Q: What chemical problem does this site pose for a binder?

A: The target is a cysteine hydrolase family protein from Listeria, possibly just one domain of it. Its largely helical site mixes leucine, proline and alanine with charged side chains, so a binder must cover nonpolar surface while accommodating the charges nearby. All structures and binding effects described here are computed predictions, and none is a measurement.

Q: The target sequence is: MANHALLVIDIQNDYFSGGRHPLEKPEAALSQSLREIDQALKKNEPVIIIQHIHAINGPFFRLGTLGAANHPLIEAVATKMGTIIYLTKSKRNSFVDTDLATILESRHIQTLTLCGMKSDWCITDTSLAALKKGYQVKVVKAACTSLSEDIHNQAIQNLAAHGVQIC

The starting binder, a nanobody, is: EVQLVESGGGLVQPGGSLRLSCAASGSISSFNVFAWYRQAPGKGRELVAGITSSGRTFYADSVKGRFTISRDNAKNTLYLQMNSLRPEDTAVYYCAFYKYDLSTYEVSEYWGQGTLVTVSS

Modelled complex:
Amino acid sequence: MANHALLVIDIQNDYFSGGRHPLEKPEAALSQSLREIDQALKKNEPVIIIQHIHAINGPFFRLGTLGAANHPLIEAVATKMGTIIYLTKSKRNSFVDTDLATILESRHIQTLTLCGMKSDWCITDTSLAALKKGYQVKVVKAACTSLSEDIHNQAIQNLAAHGVQIC
Amino acid sequence: EVQLVESGGGLVQPGGSLRLSCAASGSISSFNVFAWYRQAPGKGRELVAGITSSGRTFYADSVKGRFTISRDNAKNTLYLQMNSLRPEDTAVYYCAFYKYDLSTYEVSEYWGQGTLVTVSS
Repeated sequence: MANHALLVIDIQNDYFSGGRHPLEKPEAALSQSLREIDQALKKNEPVIIIQHIHAINGPFFRLGTLGAANHPLIEAVATKMGTIIYLTKSKRNSFVDTDLATILESRHIQTLTLCGMKSDWCITDTSLAALKKGYQVKVVKAACTSLSEDIHNQAIQNLAAHGVQIC
Repeated sequence: EVQLVESGGGLVQPGGSLRLSCAASGSISSFNVFAWYRQAPGKGRELVAGITSSGRTFYADSVKGRFTISRDNAKNTLYLQMNSLRPEDTAVYYCAFYKYDLSTYEVSEYWGQGTLVTVSS
């Protein structure tokens, strides 16, 4: 049984061209995130796809909009076997008001790999919370992005300074 | 390599129907997701509907129950049936096809040129 899980965070349509909050080179981060998903599935490791939902009056990821839906290629990830888990959250930290901790504990997960968006928001907050909970944390730099390369690089440096392994 | 051409747009009265087509120049069997987007004047492009290679569909709340996405692999064509049209459905409609190559880990997306739908009372 694998002691690793992959967290795929907030790869949602509002972060792409035509969305309400487009990011820097989101397609490159998507491509690398799909690579991580493929590799985790081949190892029979849990993949947890996390979706952020704001209230209907939020700035983006609004409840009930397609902007809040996962990117089409993330939606296309086959769920033929039970290794893919979907969660929704409303806070930057993916552990808040979700089943994430319970899912990880029940599967005896020791190491988390994170990919997705944004490097300085949900990736950062979830990574730091996971470290505090005792997980080993890896972040795949090329599979993450933010509003700019500078913001992304600063977030990665901050994560490394806190003990996150940058891959 | 694959070219996409939308057709079926036009002027229609509120409550009317249109069927959009997106014809591909070649086989669509390698694609993972097929989608319709729209862009109203002065607004960003928004996803309207999508269908996966396995046949799973998803829709924007604003069109759910009124629009139906489908595809015909033999004709390499994606469709959008639009019923009960409203003035707020007025937009240029685009199709987009996505594929993810497992051997190279490359994402490819292909876009049509768009077809105008005008719903005018």

Numbering runs sequentially along each chain, without an antibody scheme. Every mutation is made in the binder and compared with the reference, the best design so far. What does valine 33 to glycine do?

A: It is predicted to weaken binding. Val33, in the CDR1 loop, rests against the target's Pro72, Leu73 and Ala76. Glycine has no side chain to cover that nonpolar patch, a likely cause, though the mutant cannot be placed reliably on the target.

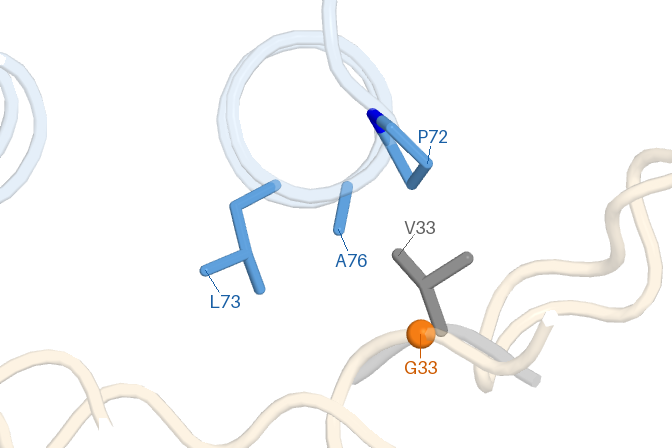
Valine 33 to glycine, with the old side chain gray, the new residue orange, and target Pro72, Leu73 and Ala76 blue. The close-ups each come from a single predicted structure, whose polar contacts are dashed; a bond that most other predictions lack is treated as absent in the text.

Q: What about arginine 56 to isoleucine, in CDR2?

A: This mutant scores below the reference. Arg56 donates a hydrogen bond to the backbone of target Glu75, which isoleucine's side chain cannot do. Its own contacts are uncertain.

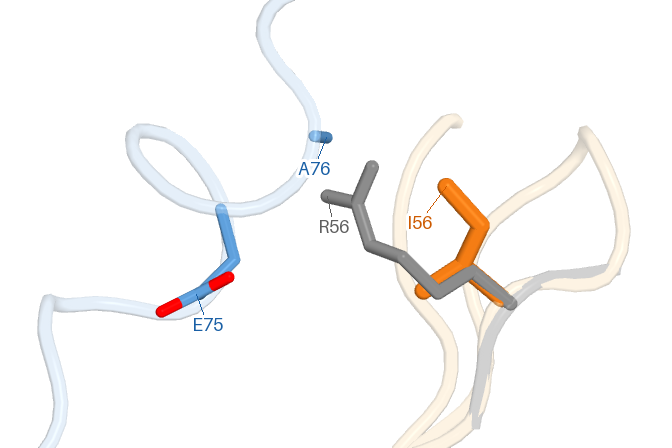
Arginine 56 to isoleucine, overlaid on the reference pose beside target Glu75 and Ala76.

Q: And tyrosine 98 to glycine, in CDR3?

A: That is a predicted loss. Tyr98 lies against target His71, Pro72 and Leu73. Glycine removes the side chain and may loosen the loop, but no dependable model of the complex shows this.

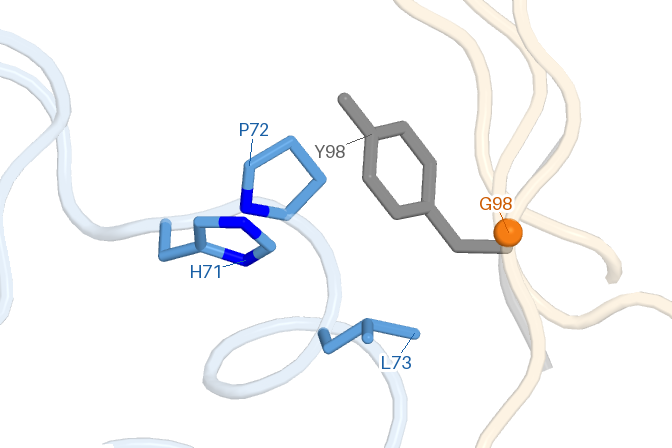
Tyrosine 98 to glycine, with target His71, Pro72 and Leu73.

Q: How does valine 107 to asparagine fare?

A: Predicted binding is reduced. Val107, in CDR3, touches target Ser31 and Leu73. The mutant's placement is unresolved, but a polar amide is plausibly a poor neighbor for leucine.

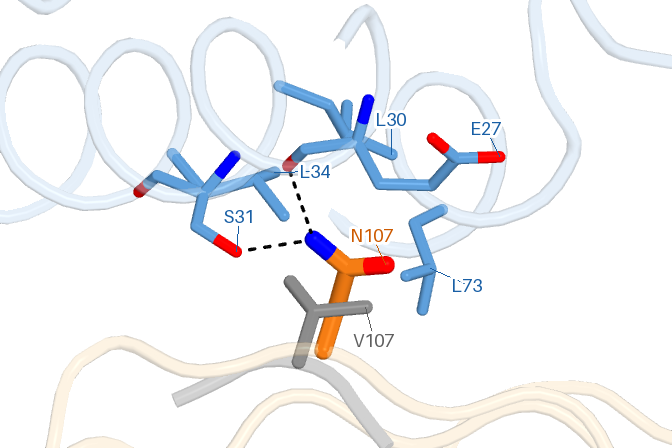
Valine 107 to asparagine, among target Glu27, Leu30, Ser31, Leu34 and Leu73.

Q: What happens with arginine 56 to alanine?

A: The predicted effect is negative. Like isoleucine, alanine gives no trustworthy pose. Since both small and bulky nonpolar replacements lose, arginine's polar reach toward target Glu75 probably matters.

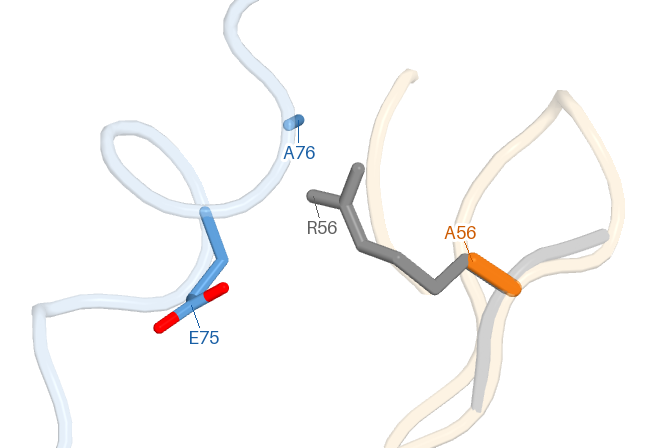
Arginine 56 to alanine, superimposed on the reference pose near target Glu75 and Ala76.

Q: And tyrosine 105 to arginine, in CDR3?

A: It is predicted to weaken binding. Tyr105 leans on target Arg35 while its backbone hydrogen-bonds to target Ser31. A second positive charge could repel Arg35, although the mutant's geometry is too uncertain to tell.

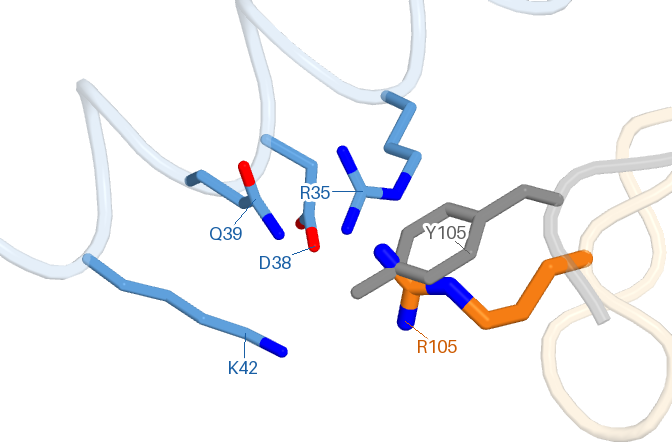
Tyrosine 105 to arginine, overlaid on the reference pose with target Arg35, Asp38, Gln39 and Lys42.

Q: What does asparagine 32 to serine do?

A: It scores below the reference. Asn32, in CDR1, meets target Leu73. The shorter serine may fall short of it, but there is no reliable pose to check.

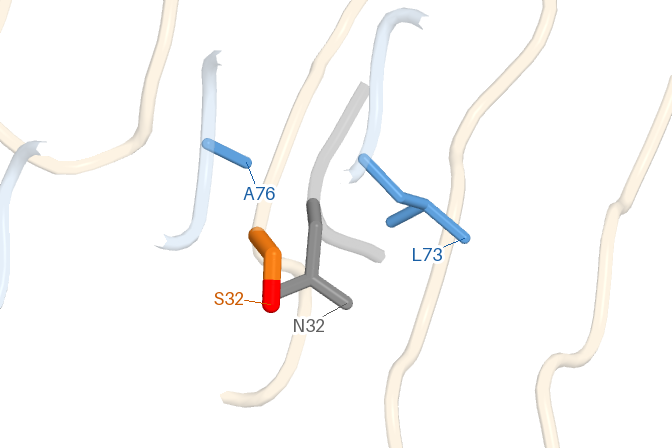
Asparagine 32 to serine, beside target Leu73 and Ala76.

Q: How about phenylalanine 58 to leucine?

A: Predicted binding is reduced. Phe58, in CDR2, covers target Pro72 and Glu75. Aromatic faces stack well on proline, so leucine may be the wrong shape despite being nonpolar. Where it would sit is unclear.

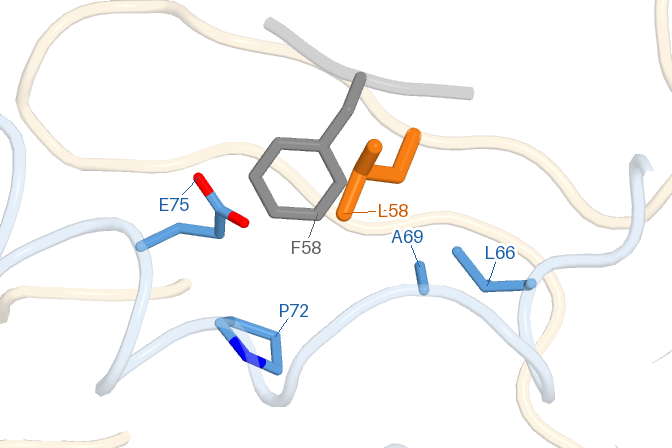
Phenylalanine 58 to leucine, with target Leu66, Ala69, Pro72 and Glu75.

Q: And valine 33 to phenylalanine?

A: This is a predicted loss, with no well-defined complex. Taken with the glycine mutant, it suggests that the space beside target Pro72, Leu73 and Ala76 suits a modest side chain, and that a ring overfills it.

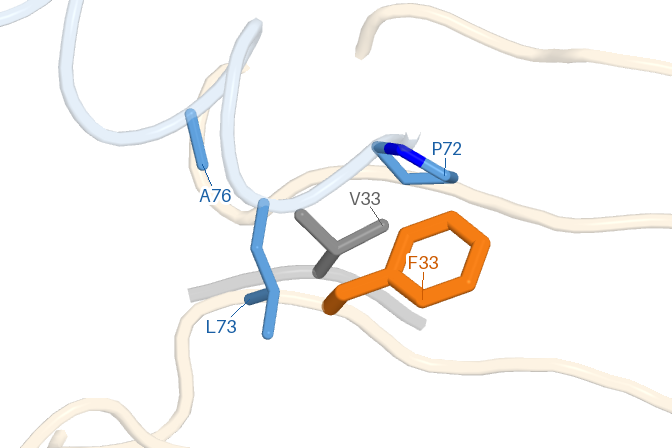
Valine 33 to phenylalanine, near target Pro72, Leu73 and Ala76.

Q: What comes of tyrosine 98 to arginine?

A: Predicted binding is essentially unchanged, so the starting design remains the reference. Arg98 makes no lasting target contact, and binder Val33 loses touch with target Ala76. The ring's contacts with target His71, Pro72 and Leu73 therefore look dispensable, and glycine's loss may have more to do with loop shape.

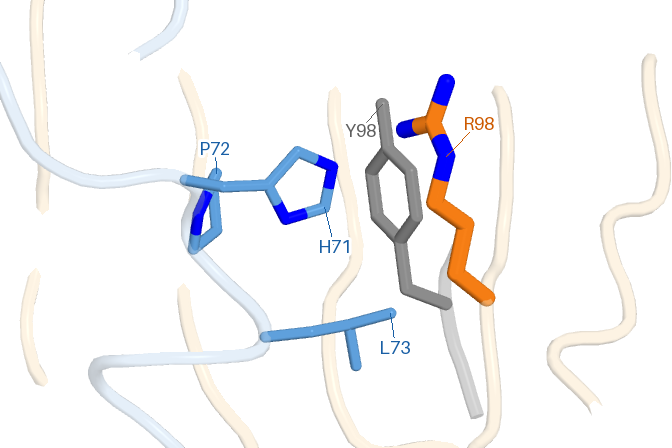
Tyrosine 98 to arginine, beside target His71, Pro72 and Leu73.

Q: And tyrosine 98 to leucine?

A: It brings a large predicted gain and becomes the reference. Of the ring's target partners, Leu98 keeps only Leu73, and binder Val33 leaves target Ala76. However, binder Asn32 and Tyr100 now reach target Val77, and binder Ser53 hydrogen-bonds to target Lys80. A smaller nonpolar side chain may support the loop while letting its neighbors settle closer.

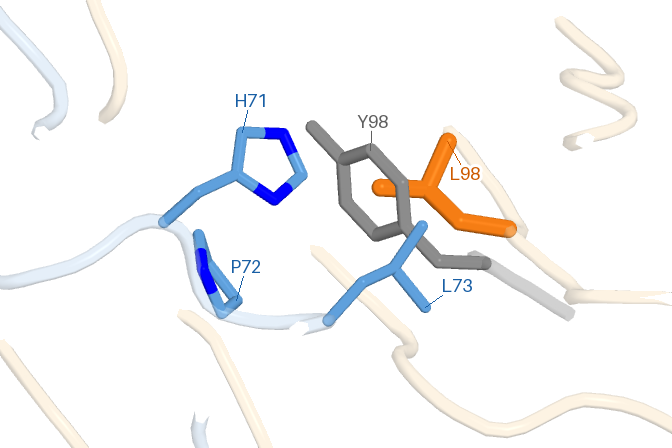
Tyrosine 98 to leucine, with target His71, Pro72 and Leu73.

Q: What does leucine 102 to lysine do, in CDR3?

A: The predicted effect is negative. Leu102 only grazes target Asp38 and Met81, whereas lysine forms a salt bridge with Asp38. Yet the newly gained contacts with target Val77 and Lys80 disappear, and the charge pair apparently does not repay that cost.

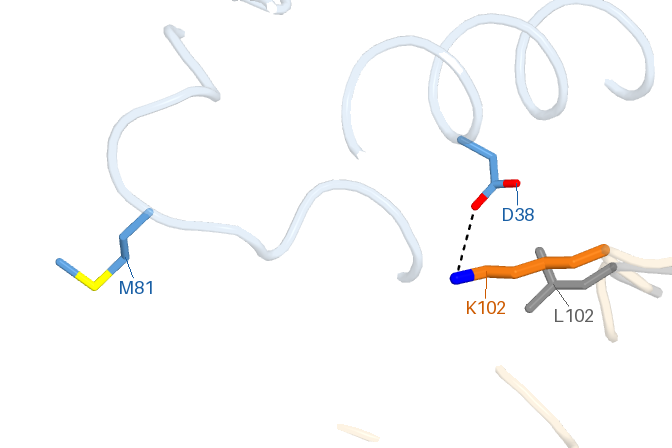
Leucine 102 to lysine, near target Asp38 and Met81.

Q: And leucine 102 to methionine?

A: It scores far below the reference. Methionine lies against target Asp38, but binder Asn32, Ser53 and Tyr100 lose their respective contacts with target Val77, Lys80 and Met81. Leucine's branched shape may help seat the loops, though the contacts do not explain why methionine costs more than lysine.

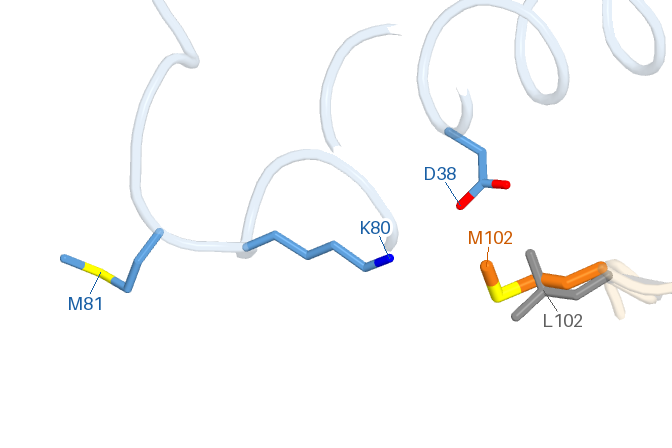
Leucine 102 to methionine, with target Asp38, Lys80 and Met81.

Q: How does threonine 52 to valine fare, in CDR2?

A: Predicted binding is improved, and Val52 joins Leu98 in the reference. Threonine touches target Ala76, while valine touches both Ala76 and Pro72. Swapping a hydroxyl for a methyl at similar size probably suits this nonpolar patch, even though binder Val107 loses contact with target Leu30.

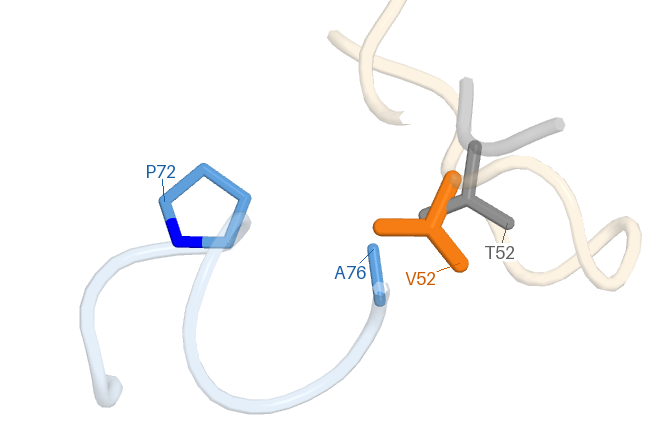
Threonine 52 to valine, beside target Pro72 and Ala76.

Q: What about tyrosine 105 to proline?

A: That is a large predicted loss. Proline keeps the backbone hydrogen bond to target Ser31 and the contact with Arg35, but gives up tyrosine's packing and hydrogen bond with target Asp38. Binder Tyr100 gains contact with target Arg35 but loses its bond to Ser31, and binder Asn32 and Ser53 part from target Val77 and Lys80. Both the missing phenol and proline's rigidity could contribute.

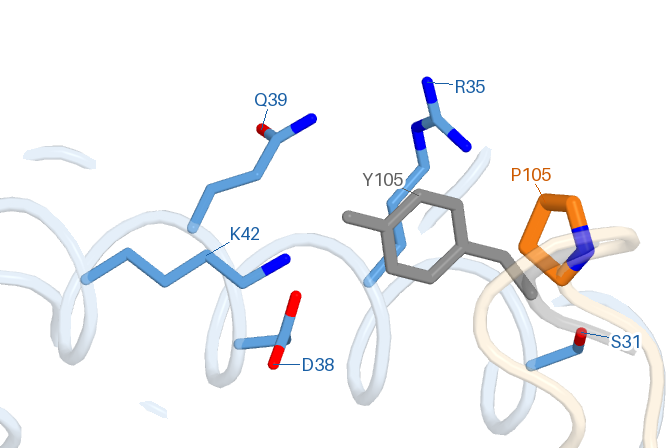
Tyrosine 105 to proline, with target Ser31, Arg35, Asp38, Gln39 and Lys42.

Q: And valine 107 to leucine?

A: It is predicted to strengthen binding and is carried forward. The longer side chain keeps target Ser31 and Leu73 and also reaches Leu30, plausibly filling nonpolar space between the helices. Binder Asn32 shifts from target Val77 to Ala76, and binder Val52 gains target Glu75. The gain comes despite binder Ser53 and Tyr100 leaving target Lys80 and Val77, so those contacts seem optional.

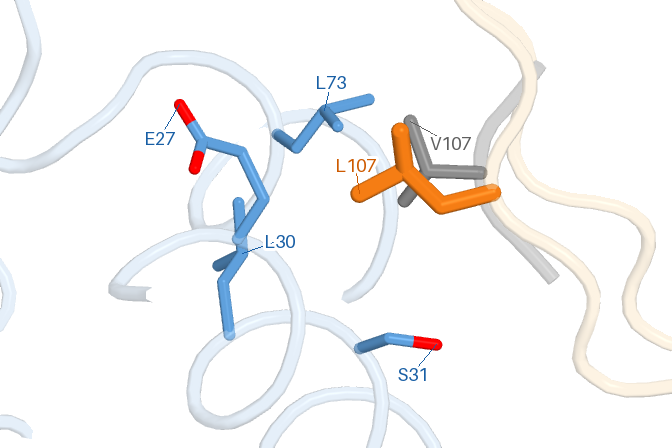
Valine 107 to leucine, among target Glu27, Leu30, Ser31 and Leu73.

Q: What does tyrosine 100 to phenylalanine do, in CDR3?

A: It scores about level with the reference, which keeps tyrosine. Phenylalanine drops the hydrogen bonds to the target backbone at Ser31 and Arg35 but still presses on Ser31 and Leu34. The ring seems to matter more than the hydroxyl.

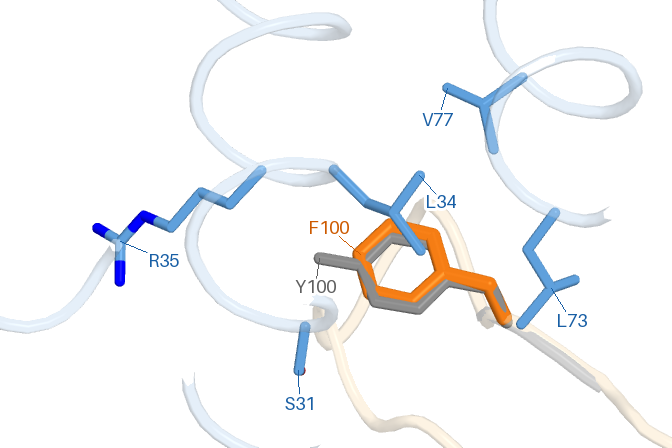
Tyrosine 100 to phenylalanine, with target Ser31, Leu34, Arg35, Leu73 and Val77.

Q: And leucine 102 to histidine?

A: Predicted binding is sharply reduced. Leu102 now touches target Asp38 and Val77, and histidine keeps both while adding a hydrogen bond to Asp38. However, binder Tyr105 loses its own bond to Asp38, and binder Tyr100 trades target Ser31 for new contacts with Leu34 and Val77. Binder Asp61 also gains target Thr65. Histidine may compete with Tyr105 and disturb the loop.

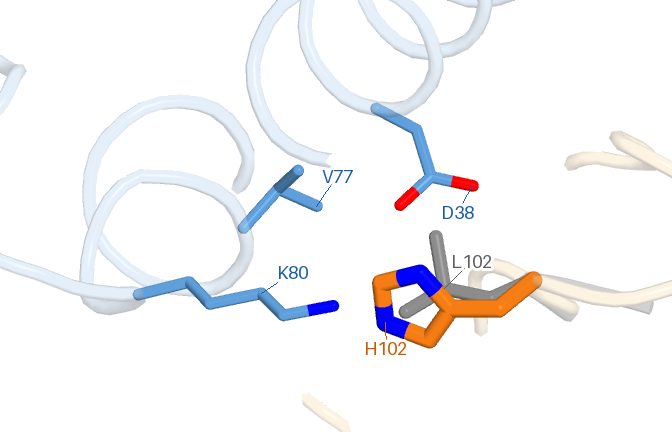
Leucine 102 to histidine, near target Asp38, Val77 and Lys80.

Q: Which design comes out best overall?

A: The one combining threonine 52 to valine, tyrosine 98 to leucine and valine 107 to leucine. It scores far above the start, and its interface is modelled with confidence.

Its sequence is: EVQLVESGGGLVQPGGSLRLSCAASGSISSFNVFAWYRQAPGKGRELVAGIVSSGRTFYADSVKGRFTISRDNAKNTLYLQMNSLRPEDTAVYYCAFLKYDLSTYELSEYWGQGTLVTVSS

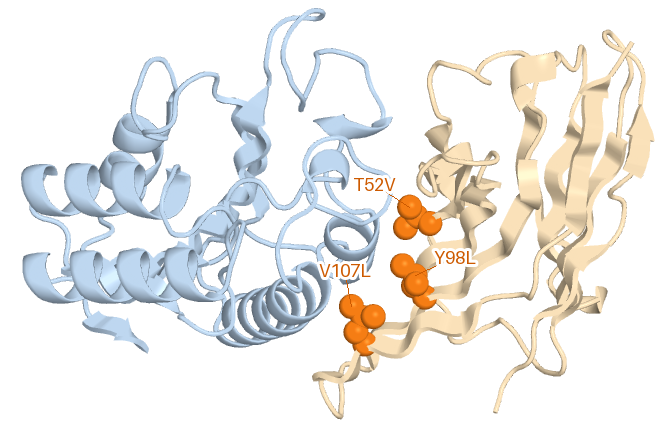
The final complex, with the target pale blue, the binder pale orange and the mutated side chains Val52, Leu98 and Leu107 as orange spheres.

Q: What does this target want from a binder?

A: The predictions favor well-fitted aliphatic side chains around target Leu30, Pro72, Leu73 and Ala76: valine at binder positions 33 and 52, and leucine at 98 and 107. Nearby, they favor keeping binder Asn32, the ring of Phe58, and Arg56, which in the final model forms a salt bridge with target Glu75. Along the target helix from Ser31 to Asp38, they favor an aromatic ring at binder position 100, leucine at 102 and tyrosine at 105.

They disfavor glycine at binder positions 33 and 98, a large ring at 33, nonpolar replacements at 56, arginine or proline at 105, and an amide at 107. At 102, lysine, methionine and histidine all reduce predicted binding, so a new bond to target Asp38 needs weighing against what the rest of the interface gives up.